# Substitutions in an antibody Fv against a PqqD family peptide chaperone

The surface that this antibody Fv covers combines a hydrophobic patch, formed by helices and strands, with an acidic strand and loop and a group of polar and basic side chains. It belongs to the HPr-rel-A system PqqD family peptide chaperone from a Gammaproteobacteria bacterium. All structures and binding effects described here are computed, not measured.

Target sequence: MQKMWHCPSYDRFHLREWEDEFFLFDAASGDTHLLNALSMAILSLLKQRRLSVDGLIEKLPEAFGAVESPIKRDQLTGYLQQFEEMGLIVSSRSCD

Starting Fv: VH: QVQLVQSGAEVKKPGASVKVSCKAFGYTSSLSADHWVRQAPGQGLEWVGWINDLFRATRYAQKFQGRVTMTRDTSISTAYMELSRLRSDDTAVYYCARFGLFYFNGPLDYWGQGTMVTVSS VL: DIQMTQSPSSVSASVGDRVTIACQASQSIEDLLNWYQQRPGKAPQLLIYKASNLQSGVPSRFSGSGSGTDFTLTINSLQPEDFATYYCQQYDSLSTTFGGGTKLEIK

Folding the sequences together gives this model.
């Protein structure tokens, strides 16, 4: 059973971009998050569908037109844990 | 609100090239790819490709590989599609389109008005 | 590439009718399917994203359903402005593809 990740609240997020940085306002919490391009790529994929860490490793190269992932598995797991703590994504199990 | 404004109609001879522009007005995210979609007279929509300048990535439909080049000038919020070695069956309206908030390849929320390209001898 | 097959290619209907339009993918695309409306002489407009979500400003008489390979667009109680061509689009692949279109005509 894989831990699956998903960004469920597209409509509550408002994005603004400044000097290669992304400011994501969460209308539900009132928080503003400063995110880099890779973080936004991960969130964008999770907005489209539920994915595991392995699924993200597979999909991220496609988004960049590359053969290999732009991020290692342990780094990606760290990003996902931070995003969950910030309230940006939720986790579930694929068979439950 | 985003508005996409495209360059004017073009008439070309077979073998020539055409470069269509698409300027974005309003808030645009560099995360969003610029898509190009064409429609021959009386026909359906056909995806040509996309460019995402932030990730320095392009993707072209197989039938256009080697004939199409997509570029973007972020300083003037303008995307370009150049199609070379034109033939009569390239006659179509060419649309630019962008998707909304933080999608790589998502629903196309915003469309340009279209640019008619006519290829005739 | 993922092939998208729309049916029927055209349909005639009257104001007030209920119409369904089908779209079939050559492989599973989960729910990553959009529907567009194109009125004559206009650019396409997004109606439905991710199989079943109405785009802002789209009347509730439009609905989408399906997942995997089989999808439908339903229009309840047709209005005069609904006579247009409808396209599905898969975006599971980064090489996105459109269906062939369904023209909805006044009977």
């Amino acid at each position: 059973m894989q831990k699956m990740w998903h960004c469920p609240s597209y409509d509550r997020f408002h994005l603004r971009e400044w000097e290669d940085e992304f400011f994501l306002f969460d209308a539900a919490s009132g928080d503003t998050h400063l995110l880099n391009a890779l973080s936004m790529a991960i969130l964008s994929l999770l907005k489209q569908r539920r994915l595991s860490v392995d699924g993200l490793i597979e999909k991220l190269p496609e988004a960049f037109g590359a053969v290999e992932s732009p991020i290692k598995r342990d780094q990606l797991t760290g990003y996902l844990q931070q995003f969950e703590e910030m309230g940006l994504i939720v986790s579930s199990r694929s068979c439950d | 609100q985003v508005q996409l404004v495209q360059s004017g109609a073009e008439v070309k001879k077979p073998g020539a090239s055409v470069k269509v522009s698409c300027k974005a007005f309003g808030y645009t995210s560099s995360l969003s790819a610029d898509h190009w979609v064409r429609q021959a007279p009386g026909q359906g929509l056909e995806w040509v490709g996309w460019i995402n300048d932030l990730f320095r990535a392009t993707r072209y439909a197989q039938k256009f590989q080697g004939r199409v080049t997509m570029t973007r000038d972020t300083s003037i919020s303008t995307a370009y599609m150049e199609l070379s070695r034109l033939r009569s069956d390239d006659t179509a309206v060419y649309y630019c389109a962008r998707f909304g908030l933080f999608y790589f390849n998502g629903p196309l929320d915003y469309w340009g008005q279209g640019t008619m390209v006519t290829v005739s001898s | 590439d993922i092939q998208m097959t729309q049916s029927p290619s055209s349909v005639s209907a009257s104001v007030g009718d209920r119409v369904t339009i089908a779209c079939q993918a050559s492989q599973s695309i989960e729910d990553l399917l959009n529907w567009y409306q194109q009125r004559p002489g206009k650019a396409p407009q997004l109606l439905i994203y991710k199989a079943s979500n109405l785009q802002s400003g789209v009347p509730s008489r439009f609905s989408g359903s399906g997942s995997g390979t089989d999808f439908t667009l339903t229009i309840n109680s047709l209005q005069p402005e609904d006579f247009a061509t409808y396209y599905c689009q898969q975006y599971d692949s980064l090489s996105t593809t459109f269906g062939g279109g369904t023209k909805l005509e006044i009977k």

Numbering is sequential along each chain and follows no antibody scheme. On the target, the hydrophobic patch includes L15, F22, A37, M40, A41 and F64, the acidic stretch runs from E17 to D20, and the polar group comprises K47, Q48 and R49. Each mutant is made from, and compared with, the best design so far, called the template.

## 1. Light-chain D92->E

Predicted affinity for light-chain D92->E is essentially unaltered. In CDR-L3, aspartate forms a salt bridge with target R49. The longer glutamate keeps that bridge and also reaches target K59, while heavy-chain F104 loses contact with target L45. These changes may offset each other, and the template stays as it is.

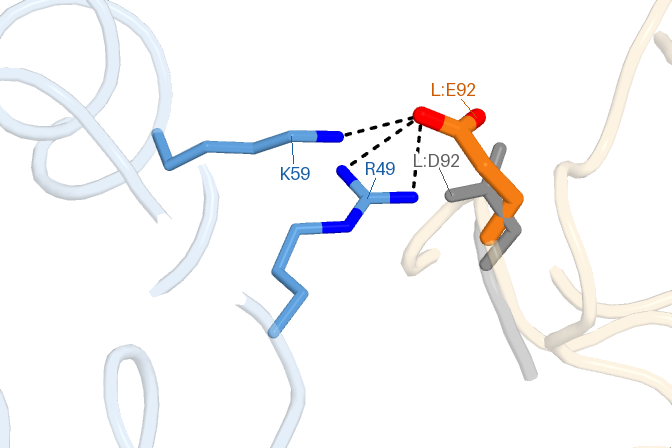
Light-chain D92->E, with the old side chain in gray, the new one in orange, and target R49 and K59 in blue. Only one of the repeated predictions is pictured each time, with dashes for its possible hydrogen bonds; a bond that most other predictions lack is treated as absent in the text.

## 2. Heavy-chain S29->R

With heavy-chain S29->R applied, binding is predicted to be reduced. The CDR-H1 serine hydrogen-bonds to target E17. Although arginine might seem suited to this acidic stretch, the mutant cannot be placed reliably on the target, so its contacts offer no explanation. Serine is retained.

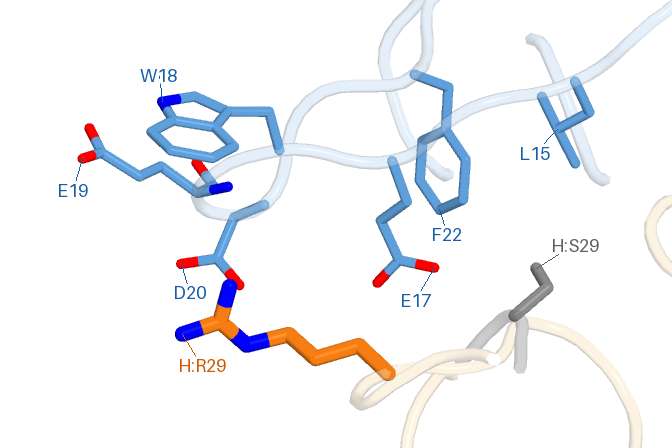
Heavy-chain S29->R, overlaid on the template's pose, near target L15, E17, E19 and D20.

## 3. Heavy-chain S30->R

Compared with the template, the Fv carrying heavy-chain S30->R shows a gain in predicted affinity. This CDR-H1 serine bonds to target E17 through both backbone and side chain. Arginine keeps the backbone bond, adds a hydrogen bond to the backbone of target E19 and forms a salt bridge with target D20.

Its reach and positive charge appear to suit the acidic loop, outweighing the packing lost between heavy-chain Y103 and target Q48 and between heavy-chain F104 and target L45. This mutant becomes the template.

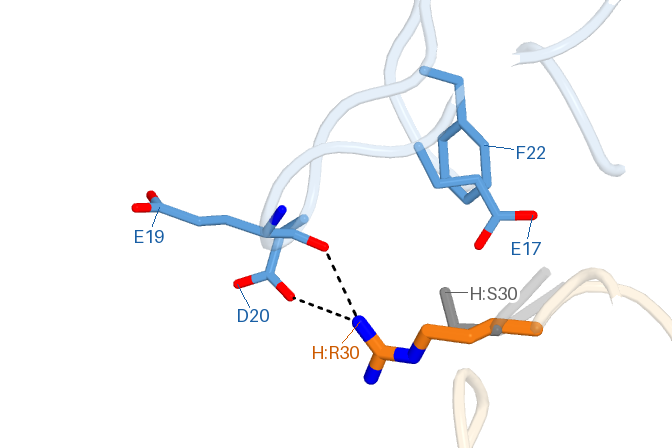
Heavy-chain S30->R with target E17, E19, D20 and F22.

## 4. Heavy-chain F102->Y and light-chain D92->Y

The modelled interface for heavy-chain F102->Y with light-chain D92->Y is likely far worse than that of the template. Beforehand, the CDR-H3 phenylalanine rests against target Y10, L15 and M40, and the aspartate pairs with target R49. The substitutions add a hydroxyl at the first site and remove a charge at the second. No dependable binding geometry emerges, and this mutant alone cannot assign the loss to either. The pair is not kept.

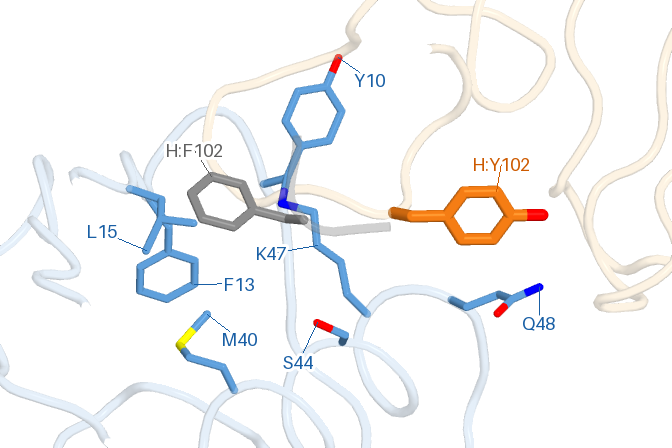
Heavy-chain F102->Y with target residues including Y10, L15, M40 and S44.

## 5. Heavy-chain R59->Y

Computed affinity for heavy-chain R59->Y is compromised. The CDR-H2 arginine only grazes target E62, and tyrosine finds no lasting contact, although heavy-chain F104 regains target L45. Losing a positive charge near the glutamate may account for the decline. Arginine stays.

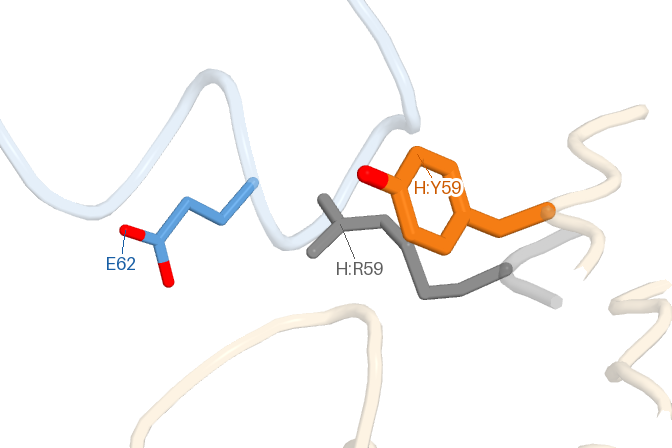
Heavy-chain R59->Y beside target E62.

## 6. Light-chain D92->W

With light-chain D92->W in place, binding is expected to weaken. Tryptophan lies against target R49 but cannot reproduce the aspartate's salt bridge, and heavy-chain Y27 loses a hydrogen bond to target E17. Since glutamate is tolerated here, negative charge probably matters more than contact area. The template is unchanged.

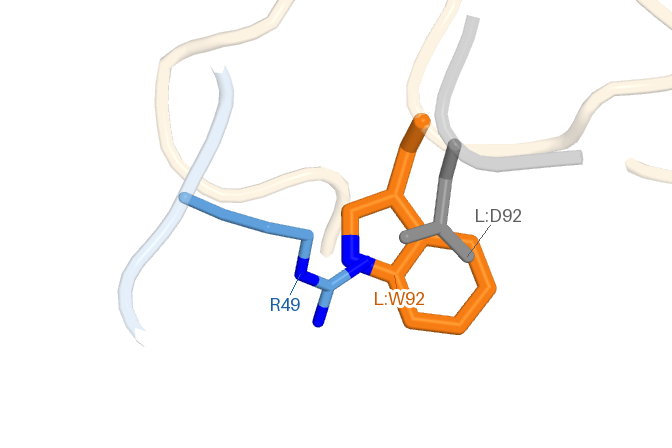
Light-chain D92->W beside target R49.

## 7. Heavy-chain L31->Y

Relative to the template, the Fv carrying heavy-chain L31->Y shows a large loss of predicted affinity. The CDR-H1 leucine nestles against target F22 and M40, whereas the mutant has no well-defined placement. A bulkier, rigid ring with a polar tip may fit this hydrophobic site poorly. Leucine is retained.

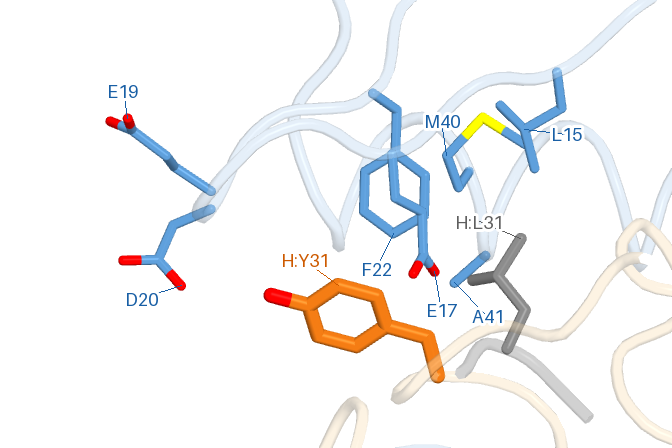
Heavy-chain L31->Y with target residues including L15, F22, M40 and A41.

## 8. Heavy-chain F102->W

The modelled interface for heavy-chain F102->W is likely about as good as the template's. Tryptophan preserves the contacts with target Y10, L15 and M40 and extends to L24 and L43, while light-chain K50 loses its hydrogen bond to the backbone of target Q48. The site seems to accept a larger ring without net benefit, and the substitution is not carried forward.

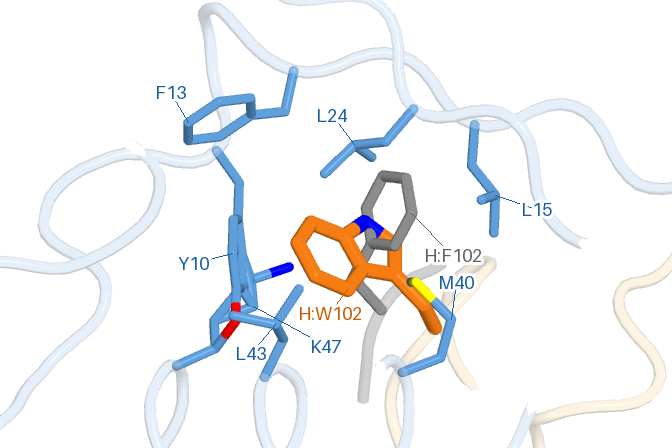
Heavy-chain F102->W with target residues including Y10, L15, L24, M40 and L43.

## 9. Heavy-chain R59->K

Predicted affinity for heavy-chain R59->K is about the same. Like arginine, lysine makes only marginal contact with target E62, and light-chain L94 gains contact with target A63. Set beside the tyrosine result, this suggests that a flexible, positively charged side chain is useful even without a stable salt bridge. The template keeps arginine.

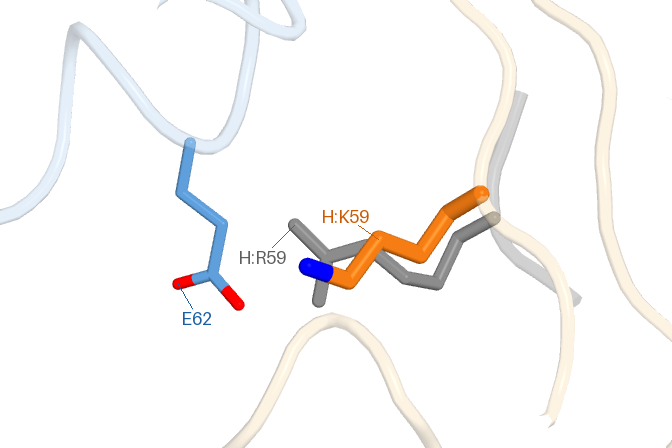
Heavy-chain R59->K beside target E62.

## 10. Heavy-chain S29->Y and light-chain K50->S

With heavy-chain S29->Y and light-chain K50->S applied, binding is predicted to be reduced. Tyrosine trades the serine's hydrogen bond to target E17 for packing against target L15 and a bond to its backbone. In CDR-L2, shortening lysine to serine removes the bond to the backbone of target Q48.

Elsewhere, heavy-chain F102 gains target K47, but heavy-chain Y27 and L54 lose target E17 and A37, respectively. Either substitution could be responsible, and neither is kept.

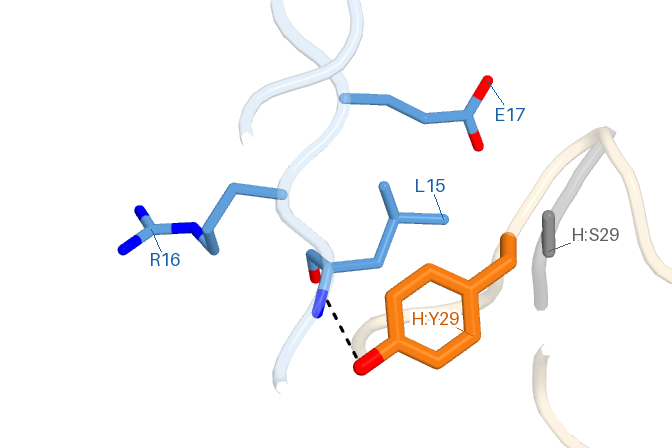
Heavy-chain S29->Y with target L15, R16 and E17.

## 11. Heavy-chain F102->Y

Compared with the template, the Fv carrying heavy-chain F102->Y alone shows a gain in computed affinity. Phenylalanine only packs against target Y10, L15 and M40. Tyrosine hydrogen-bonds to the backbone of target L15 and E17, lies against those residues and F22, and bonds to target Y10 through its own backbone. Its hydroxyl probably engages the strand in a way that neither phenylalanine nor tryptophan does.

Light-chain D92 also gains a salt bridge with target K59, while heavy-chain R30, heavy-chain A57 and light-chain L32 lose contacts with target E19, F64 and Q48, respectively. This mutant becomes the template, and it implies that the loss in mutant 4 stems from light-chain D92->Y or from the combination.

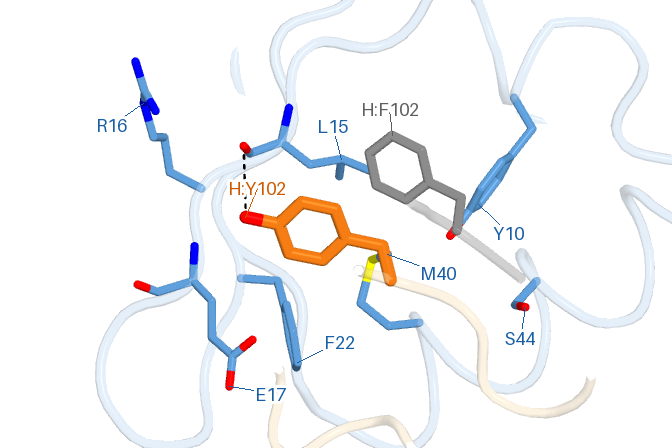
Heavy-chain F102->Y with target residues including Y10, L15, E17 and F22.

## 12. Light-chain I29->D

The computed interface for light-chain I29->D is likely worse than that of the template. The CDR-L1 isoleucine has no persistent target contact. Aspartate forms a salt bridge with target R49, but light-chain D92 loses its own bridge to R49 and its bonds to target K59. The two carboxylates appear to compete for one arginine. Isoleucine stays.

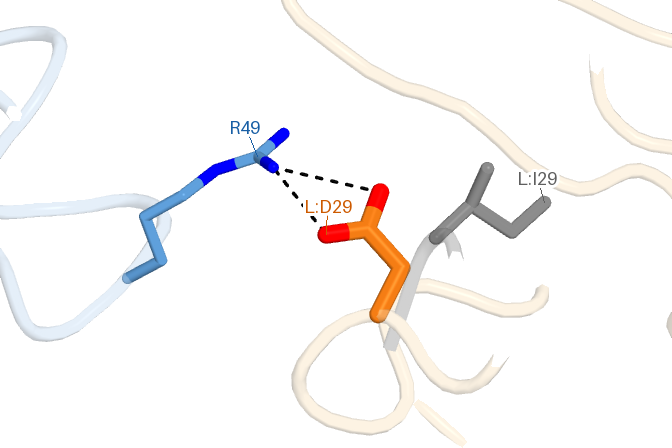
Light-chain I29->D beside target R49.

## 13. Heavy-chain F99->N and light-chain S95->P

Predicted affinity for heavy-chain F99->N with light-chain S95->P is improved. Neither position, in CDR-H3 and CDR-L3 respectively, makes sustained contact with the target before or after. The new packing arises in CDR-H2, where heavy-chain W50 and F55 meet target A63 and heavy-chain A57 regains target F64.

The effect is presumably indirect, perhaps through proline stiffening its loop or the smaller asparagine letting nearby loops settle. Their contributions cannot be separated, and both enter the template.

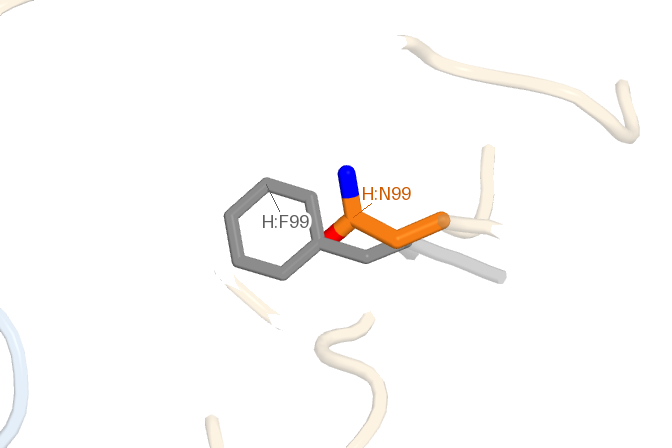
Heavy-chain F99->N, with no target residue near enough to be drawn.

## 14. Heavy-chain L31->F and G106->Y

With heavy-chain L31->F and G106->Y applied, binding is expected to fall sharply. Phenylalanine keeps the leucine's contacts with target F22 and M40 and adds A37 and A41, while tyrosine loses the CDR-H3 glycine's faint contact with target Q48. Heavy-chain F55 parts from target A41 and A63, and heavy-chain N105 loses its bond to the backbone of target S44. Added bulk at either position may displace neighbours. Neither substitution is kept.

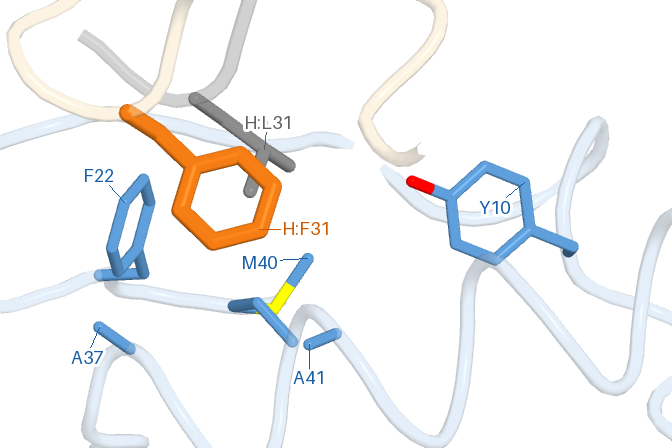
Heavy-chain L31->F with target Y10, F22, A37, M40 and A41.

## 15. Heavy-chain Y103->Q

Relative to the template, the Fv carrying heavy-chain Y103->Q shows little change in predicted affinity. The CDR-H3 tyrosine leans on target Y10 and K47 and hydrogen-bonds to target D11. Glutamine replaces these contacts with a hydrogen bond to K47, suggesting that this polar site does not require a ring. The template keeps tyrosine.

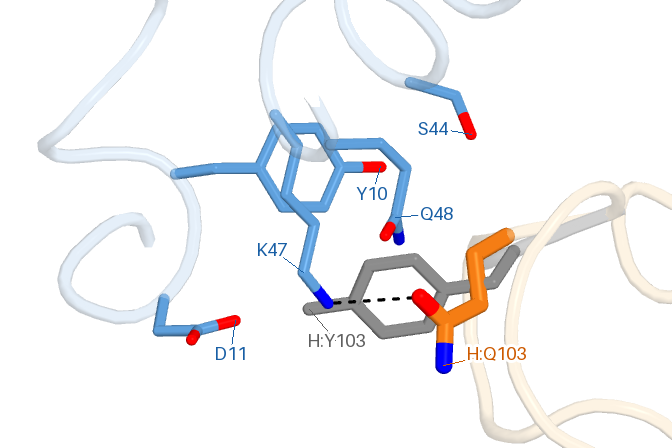
Heavy-chain Y103->Q with target Y10, D11, S44, K47 and Q48.

## 16. Heavy-chain F55->Y

The modelled interface for heavy-chain F55->Y is likely poorer than the template's. The CDR-H2 phenylalanine sits among target A37, A41, A63 and F64, of which tyrosine retains only F64. The hydroxyl probably suits this nonpolar site badly and shifts the ring.

Heavy-chain W50 and N52 gain contacts with target E62 and A63, but heavy-chain L54, heavy-chain N105 and light-chain Y91 lose contacts with target F22, S44 and Q48, respectively. Phenylalanine is retained.

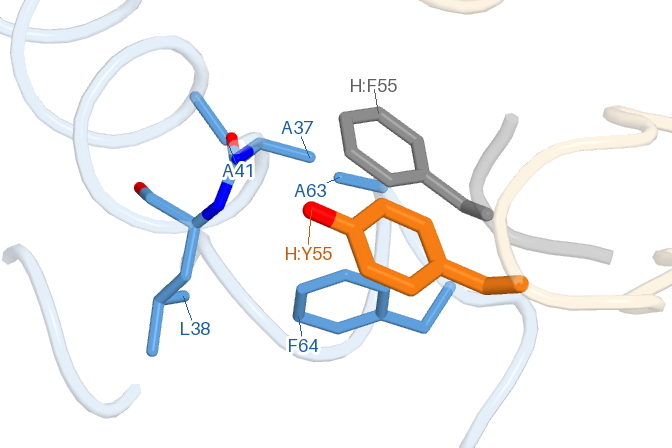
Heavy-chain F55->Y with target A37, L38, A41, A63 and F64.

## 17. Heavy-chain G106->Q

Computed affinity for heavy-chain G106->Q is compromised. Glutamine, like glycine, only brushes target Q48, but the surrounding contacts shift. Heavy-chain R59, Y102 and F104 gain interactions with target P61, Y10 and Q48, while heavy-chain W50, Y102 and N105 lose interactions with target A63, F22 and S44, respectively. The S44 bond also disappears in mutant 14, so glycine may permit a loop shape that larger residues disturb. Glycine stays.

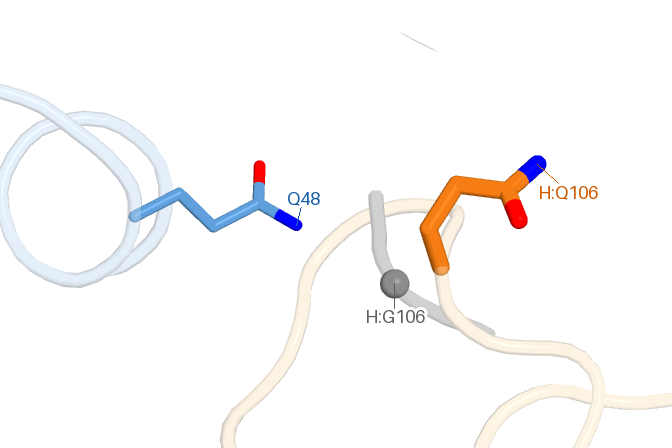
Heavy-chain G106->Q beside target Q48.

## The resulting design and the target's preferences

The best design is mutant 13, which carries heavy-chain S30->R, F99->N and F102->Y and light-chain S95->P. It is predicted to bind far better than the starting Fv, and its interface is modelled with confidence.

Final Fv: VH: QVQLVQSGAEVKKPGASVKVSCKAFGYTSRLSADHWVRQAPGQGLEWVGWINDLFRATRYAQKFQGRVTMTRDTSISTAYMELSRLRSDDTAVYYCARNGLYYFNGPLDYWGQGTMVTVSS VL: DIQMTQSPSSVSASVGDRVTIACQASQSIEDLLNWYQQRPGKAPQLLIYKASNLQSGVPSRFSGSGSGTDFTLTINSLQPEDFATYYCQQYDSLPTTFGGGTKLEIK

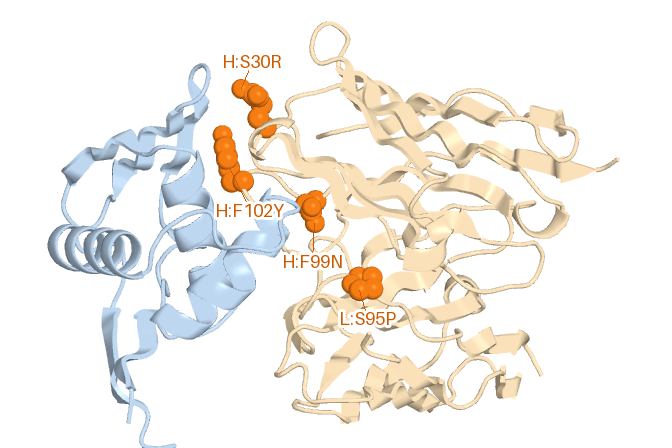
The whole final complex, with the target in pale blue, the Fv in pale orange and side chains that differ from the start as orange spheres.

On the hydrophobic patch, the predictions favor nonpolar side chains of matching size: leucine at heavy-chain 31 and phenylalanine at heavy-chain 55, accompanied by the untested heavy-chain L54 and F104. Tyrosine is preferred at heavy-chain 102, where the target's backbone offers its hydroxyl a partner.

Around that patch, they favor complementary polar groups: serine at heavy-chain 29 for target E17, arginine at heavy-chain 30 for target D20, a basic residue at heavy-chain 59 near target E62, and an acidic residue at light-chain 92 for target R49. Heavy-chain 103 accepts tyrosine or glutamine. Behind the contacts, they favor glycine at heavy-chain 106 and the pairing of heavy-chain N99 with light-chain P95.

The predictions argue against tyrosine at heavy-chain 31 or 55, arginine at heavy-chain 29, aromatic replacements for the charges at heavy-chain 59 and light-chain 92, and an extra carboxylate at light-chain 29 that may compete for target R49.